Engineer: The binder covers a surface of strands, loops and helix edges, rich in tyrosines, on a DUF1877 family protein from Streptomycetaceae.

The target sequence is: MSVSFFWRRTSADTISSLSPQELLALVPYWQEQQDVWDAGLVMGVTFHCSVLDRVLGAACADQSAAELAVYGGEPRRDLWTSPDGEVKEYTVVTVLTPESVAAVAEALSEAPYEPWSLADPRRVAEVVSELGFSTEWDDEWARSVIDDLHRLRAFYGTAAKAGDAMVKYLSY

The starting binder, a 70-residue minibinder, is: SELEEAKEILNAVGAIFRANLPNFEIMKEAVSKVSPESLAKALKYADKFTAREQIELALIVKIYNEIKSQ

This is the structural model for those sequences.
């Protein structure tokens, strides 16, 4: 069992016309819809998505744009309860308009990732400590966080250049 | 307020999720202590939550239902 976070590039028309369930269907899990992955339309990260969110909040000058990069956006939700009132499903995806995607892309392009590199791991270690992770910090973990920051910057840059909207989903 | 009370589930569990995602047994233990009443209250007010809070609530519901389903 693992937690992953996914970003799916799409169009403004798609986020305005599709239901929450239809939007969720656009976001493949790791080994699903390989053509979508191959087209560069999806990015995913594993459990450390909250580390990415916190680092971006610290690194980006534009705080409101930084907050949109991982968890922020407009929530779209589907709630299903059984006849006796017991909740059976609560699904949330978040969407970003093309304007929000462009704002995030600019904030990420200007963010100084040098202080977060393996050359100075203390900055990432401070974030990990503040979040209360019980897992010891190591070079592999640090490298994966830094790699994902670079991947996310590139992903948003490409999406913004294309005029894309975004659908985001925390998978469990 | 009612909204603040509805968000109490997030204060107790959401921070644990953000910090302990690699340790699923800790997350299940935290969710196992969630009462049906506190969950129902959170869901009643969920449309007033921030996007991040709604995402965290969705994770709580999913784990809650998995524990119940065995």
């Amino acid at each position: 069992m693992s937690v992953s976070f996914f970003w799916r590039r799409t169009s403004a028309d798609t986020i305005s016309s599709l239901s929450p369930q239809e939007l969720l269907a656009l976001v493949p899990y790791w080994q699903e819809q390989q053509d979508v992955w191959d087209a560069g339309l999806v990015m995913g990260v594993t459990f450390h998505c909250s580390v990415l969110d916190r680092v971006l909040g610290a690194a980006c000058a534009d705080q409101s744009a930084a907050e949109l990069a991982v968890y922020g956006g407009e929530p779209r939700r589907d709630l299903w309860t059984s006849p006796d009132g017991e909740v059976k499903e609560y699904t949330v995806v978040t969407v970003l308009t093309p304007e929000s995607v462009a704002a995030v892309a600019e904030a990420l392009s200007e963010a100084p990732y040098e202080p977060w590199s393996l050359a100075d791991p203390r900055r990432v270690a401070e974030v990990v400590s503040e979040l209360g992770f019980s897992t010891e910090w190591d070079d592999e973990w640090a490298r994966s966080v830094i790699d994902d920051l670079h991947r996310l910057r590139a992903f948003y840059g490409t999406a913004a250049k294309a005029g894309d909207a975004m659908v985001k989903y925390l998978s469990y | 307020s009612e909204l603040e009370e509805a968000k109490e589930i997030l204060n107790a569990v959401g921070a644990i999720f953000r910090a302990n995602l690699p340790n699923f047994e800790i997350m299940k233990e935290a969710v196992s202590k969630v009462s049906p009443e506190s969950l129902a209250k959170a869901l009643k007010y969920a449309d007033k939550f921030t996007a991040r809070e709604q995402i965290e609530l969705a994770l709580i519901v999913k784990i809650y239902n998995e524990i119940k389903s065995q």

Analyst: The binder's fourth helix lies across target Y71, Y90, V92, L170 and Y172, while the loop after its first helix meets V3, F47 and F133. Every structure and outcome here is computed, with no experimental check.

Engineer: Characterise the predicted outcome of I to T at position 55.

Analyst: Essentially unchanged binding. In the fourth helix, isoleucine touches target Y71, T94 and L170, while the smaller threonine reaches only L170. Binder R52 loses its salt bridge to target D53, and binder Q54 its hydrogen bond to Y90. The contacts don't explain why this costs so little. The starting design remains the incumbent, the best so far.

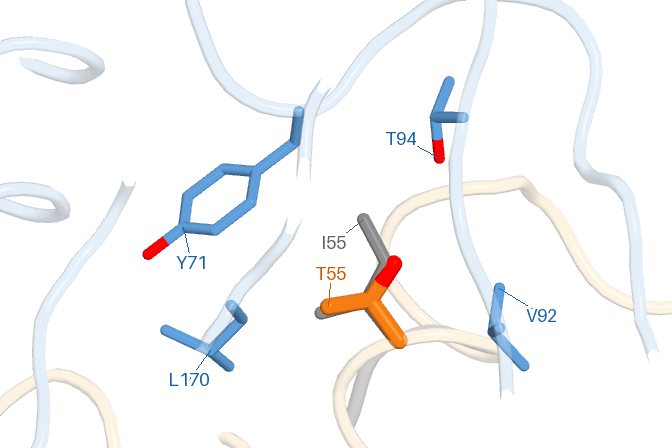
I to T at binder position 55 near target Y71, T94 and L170, with the old side chain gray, the new orange and target residues blue. These views use one predicted model apiece and draw its polar contacts as dashes; the text counts only contacts that most of the models share.

Engineer: I only want predicted improvements. Does A to L at position 58 qualify?

Analyst: It doesn't; predicted binding goes down. Alanine, a turn further along, sits against target Y90 and V92. Leucine keeps only Y90, and binder Q54 loses its hydrogen bond, so the branched shape may fit poorly.

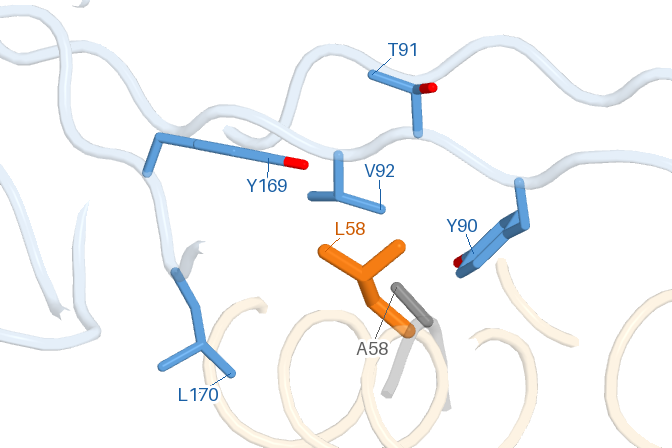
A to L at position 58, near target Y90 and V92.

Engineer: Would you keep L to E at position 57 with N to F at 65?

Analyst: Drop it; predicted binding suffers badly. In the incumbent's fourth helix, L57 rests on target Y90 and N65 hydrogen-bonds to the K88 backbone. The variant has no reliable placement. A charge against the ring or the lost polar group could be responsible.

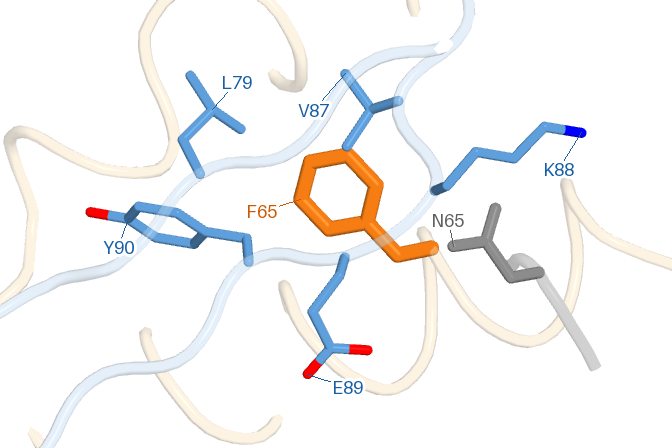
N to F at position 65, overlaid on the earlier design's pose, near target V87, K88 and Y90.

Engineer: Is K to L at position 62 predicted to bind more strongly than the incumbent?

Analyst: No, more weakly. Both side chains touch target Y172, but binder I63 and E66 lose hold of it and Q54's bond to Y90 goes, despite a new bond from binder N20 to target S134. A long, unbranched chain may suit this spot better.

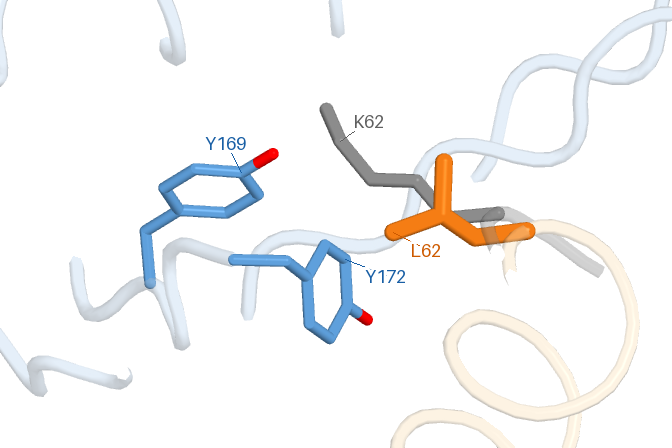
K to L at position 62, beside target Y169 and Y172.

Engineer: What is the prediction for L to S at position 43?

Analyst: Impaired binding. From the third helix, leucine covers target L79, V87 and Y90; serine touches only Y90. Binder D47 gains a salt bridge to target R77, but that apparently cannot offset the lost hydrophobic cover and Q54 hydrogen bond.

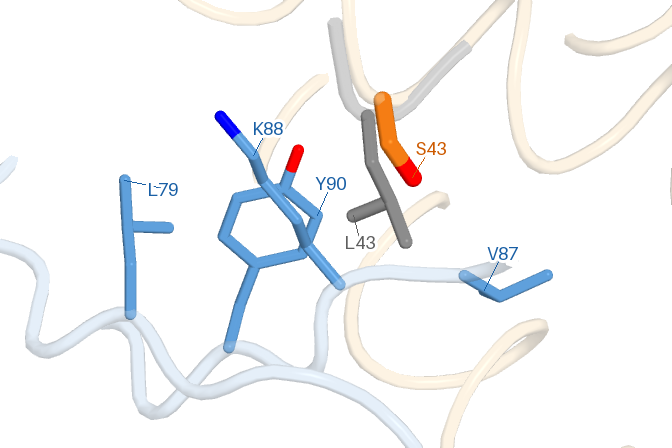
L to S at position 43, near target L79, V87 and Y90.

Engineer: Does Q to Y at position 54 qualify as an improvement?

Analyst: It doesn't; predicted binding falls sharply. Glutamine lies against target P75 and V92 and hydrogen-bonds to Y90. With tyrosine, the binder's position becomes uncertain, perhaps because a rigid ring cannot fit where the slender amide does.

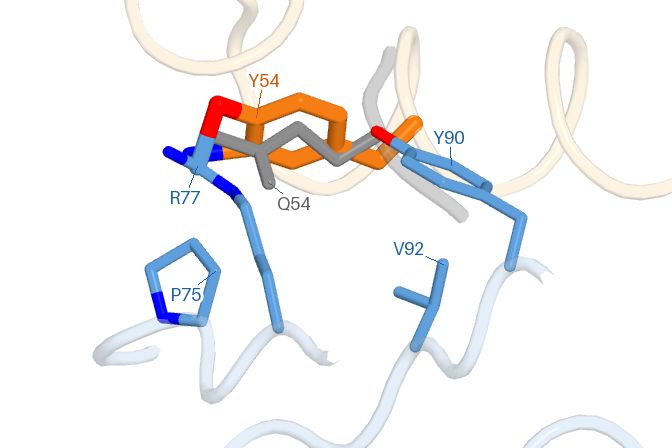
Q to Y at position 54, among target P75, R77, Y90 and V92.

Engineer: Keep or drop P to G at position 22?

Analyst: Keep it; predicted binding improves, making this the incumbent. The loop proline contacts target F47 and F133, whereas glycine only grazes F47. Lost contact doesn't explain a gain, though a freer backbone might let the loop settle better.

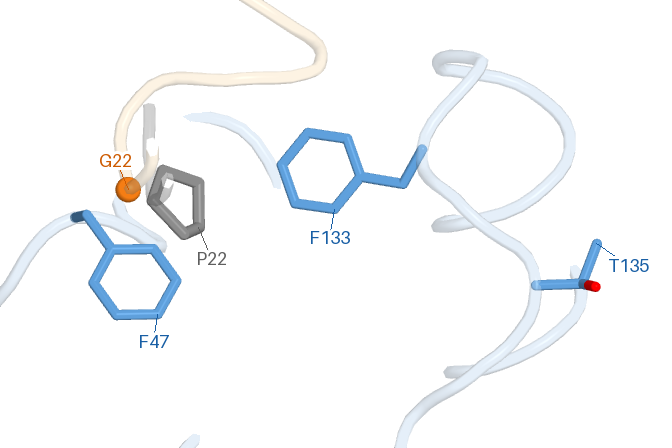
P to G at position 22, near target F47 and F133.

Engineer: Is R to N at position 52 with E to S at 66 stronger?

Analyst: No, it is predicted to be far weaker, with no dependable docking. Binder R52 pairs with target D53 and leans on Y71, while E66 now just brushes M1. That makes the arginine the likelier loss, but neither substitution is isolated.

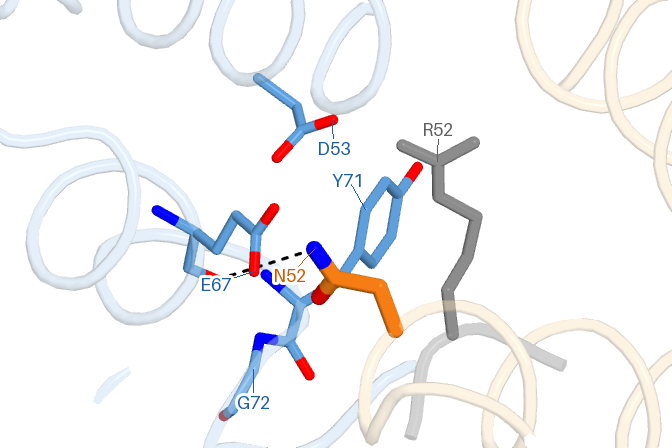
R to N at position 52, near target D53 and Y71.

Engineer: Characterise A to F at position 51 with A to W at 58.

Analyst: Severely impaired binding is predicted, and no clear arrangement emerges. Binder A51 nestles against target G72 and P75, and A58 against Y90 and V92. Crowding is plausible, though either ring could be the cause.

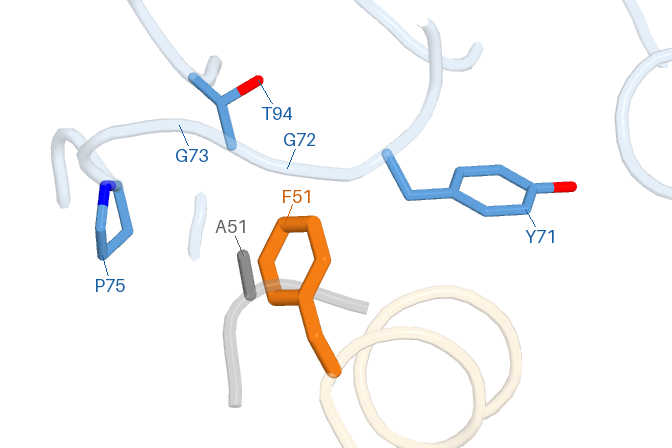
A to F at position 51, near target G72 and P75.

Engineer: Does F to D at position 24 make the cut?

Analyst: It does; predicted binding goes up, and it becomes the incumbent. In the second helix, phenylalanine touches only target M1. Aspartate keeps that contact and hydrogen-bonds to Y172, while binder L59 gains contact with L170. A polar partner seems to serve this tyrosine better.

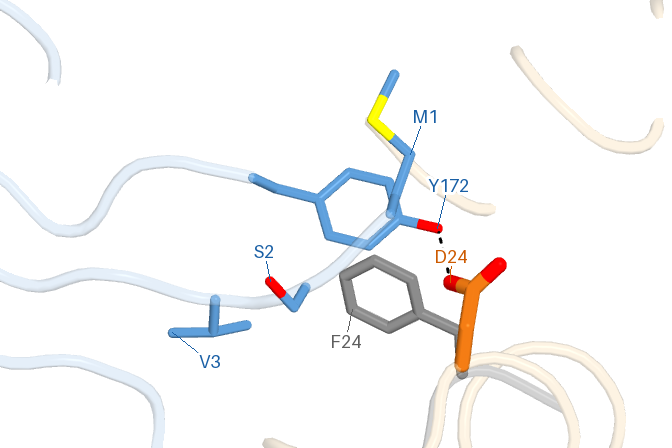
F to D at position 24, near target M1 and Y172.

Engineer: Would you keep D to E at position 24?

Analyst: Either way; predicted binding hardly shifts, so aspartate stays. Glutamate makes the same contacts with target M1 and Y172, and binder A19 picks up G132. The carboxylate appears to matter more than its reach.

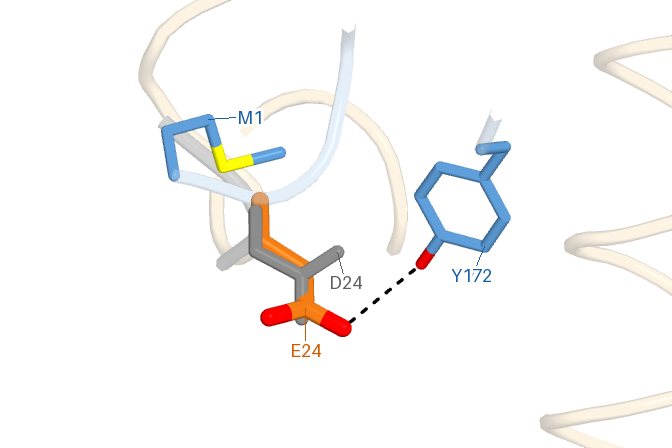
D to E at position 24, beside target M1 and Y172.

Engineer: Does A to Y at position 58 beat the incumbent?

Analyst: No, they are predicted to be equivalent, and alanine stays. Tyrosine retains target Y90 and V92, reaches Y169 and L170, and hydrogen-bonds to Y169 and the L170 and Y172 backbones. Binder L59 loses L170. Size alone therefore cannot explain leucine's result here, and extra contacts need not bring a gain.

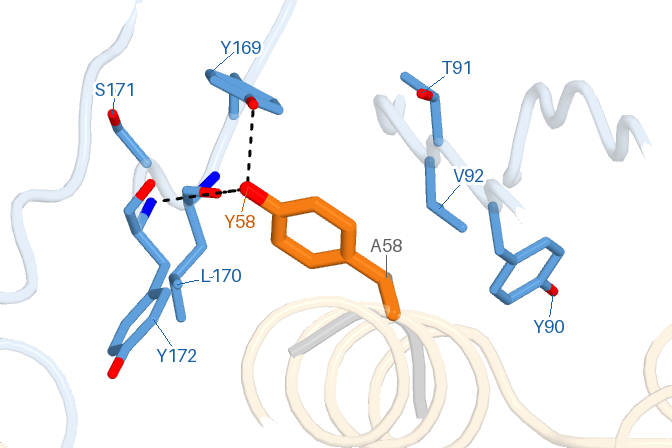
A to Y at position 58, among target Y90, V92, Y169, L170 and Y172.

Engineer: How does N to S at position 20 with K to M at 62 fare?

Analyst: Predicted binding is about unchanged, so neither is adopted. Serine gives up the loop's hydrogen bond to target S134, while methionine, unbranched like lysine, stays on Y172. Binder L21 trades V3 for F133 and L43 gains L79, but R18 and E66 lose their bonds to S50 and Y172. These shifts may cancel.

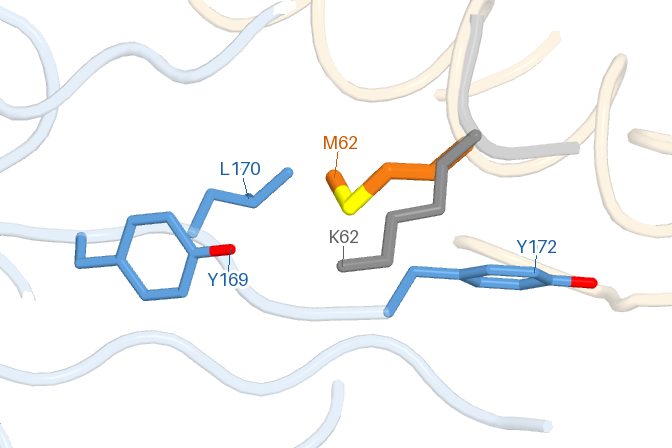
K to M at position 62, near target Y169, L170 and Y172.

Engineer: Does A to G at position 19 qualify?

Analyst: It doesn't; predicted binding is flat, and the incumbent stands. This first-helix alanine touches target F133, whereas glycine forms a backbone-to-backbone hydrogen bond with S134, seemingly an even exchange.

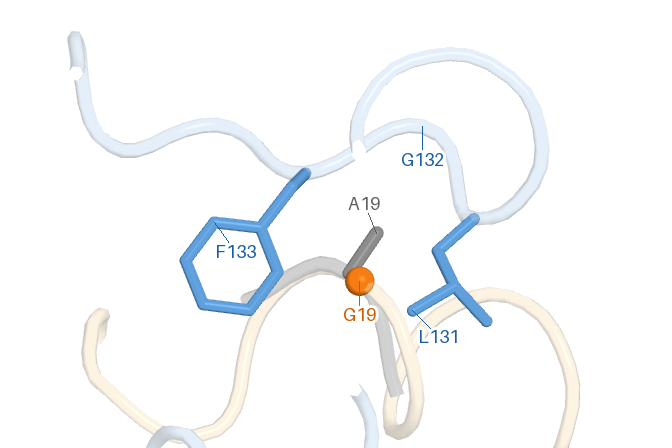
A to G at position 19, near target L131, G132 and F133.

Engineer: Keep or drop A to G at position 19 with A to M at 42?

Analyst: Keep both; predicted binding improves, giving a new incumbent. Glycine again swaps target F133 for the S134 backbone. Since that alone is neutral, methionine appears to contribute, by itself or with glycine. Yet neither residue at 42, in the third helix, steadily touches the target, so contacts leave the gain unexplained.

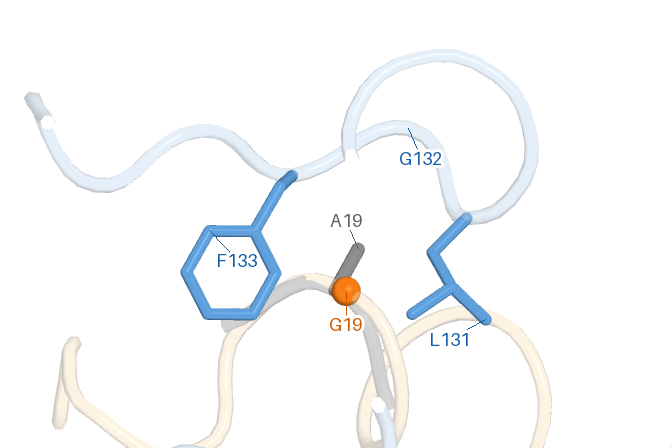
A to G at position 19 in the paired variant, near target L131, G132 and F133.

Engineer: Is L to Q at position 21 stronger than the incumbent?

Analyst: No, equivalent in the prediction, so leucine stays. Both lie against target V3 and F47 from the loop. Glutamine adds hydrogen bonds to S50, Y71 and the backbones of V3, H48, C49 and S50, while binder Q54 and E66 lose theirs. Burying an amide costs it its water partners, which may offset the new bonds.

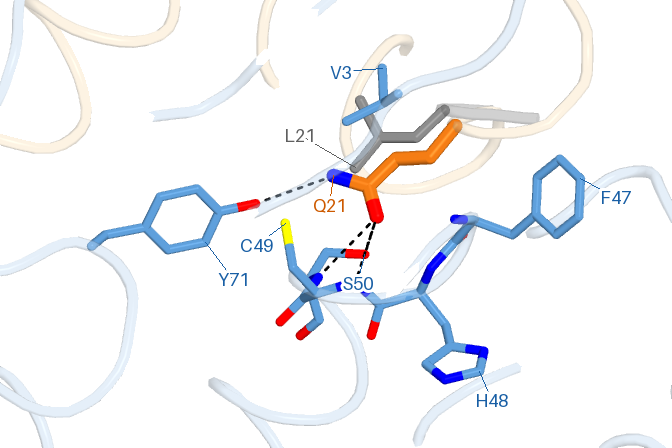
L to Q at position 21, among target V3, F47, H48, C49, S50 and Y71.

Engineer: Characterise N to D at position 65.

Analyst: Predicted binding is about the same, and asparagine stays. It hydrogen-bonds to the target's V87 and K88 backbones, which aspartate only skims, and binder Q54 loses its bond to Y90. These bonds seem individually dispensable.

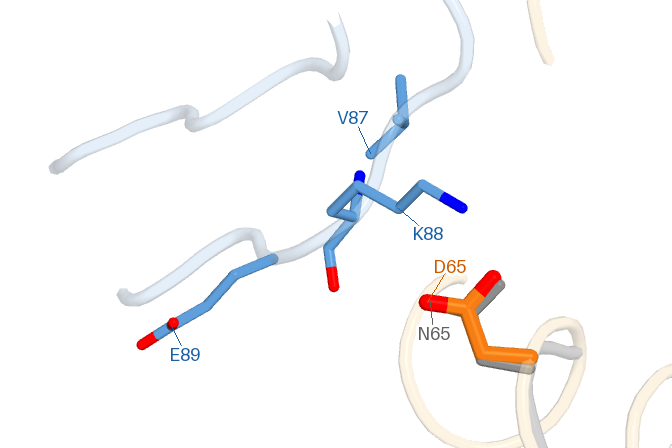
N to D at position 65, near target V87 and K88.

Engineer: Which design is best overall?

Analyst: The one carrying A to G at 19, P to G at 22, F to D at 24 and A to M at 42. It is predicted to bind far better than the start, with a confidently modelled interface.

Its sequence is: SELEEAKEILNAVGAIFRGNLGNDEIMKEAVSKVSPESLAKMLKYADKFTAREQIELALIVKIYNEIKSQ

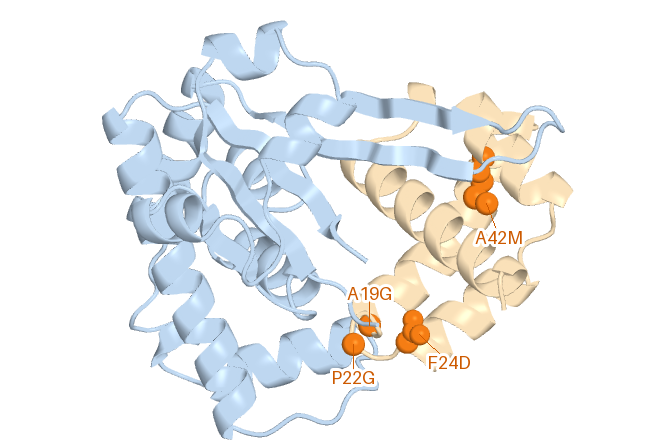
The final complex, with the target pale blue, the binder pale orange and side chains that differ from the start as orange spheres.

Engineer: What does this target want from a binder?

Analyst: The predictions favor hydrophobic cover around target Y90 from binder L43, L57 and V61, with a slender Q54 alongside and R52 against Y71. Target Y172 is best served by a carboxylate at binder position 24 and a long, unbranched side chain at 62, supported by L59, I63 and E66. They also favor glycine at 22, and glycine at 19 together with methionine at 42. Alanine suffices at 58, though tyrosine is tolerated.

They disfavor serine at 43, tyrosine at 54 and leucine at 58 or 62. The paired substitutions at 57 and 65, 52 and 66, and 51 and 58 are best avoided too, although the blame within each pair is unresolved.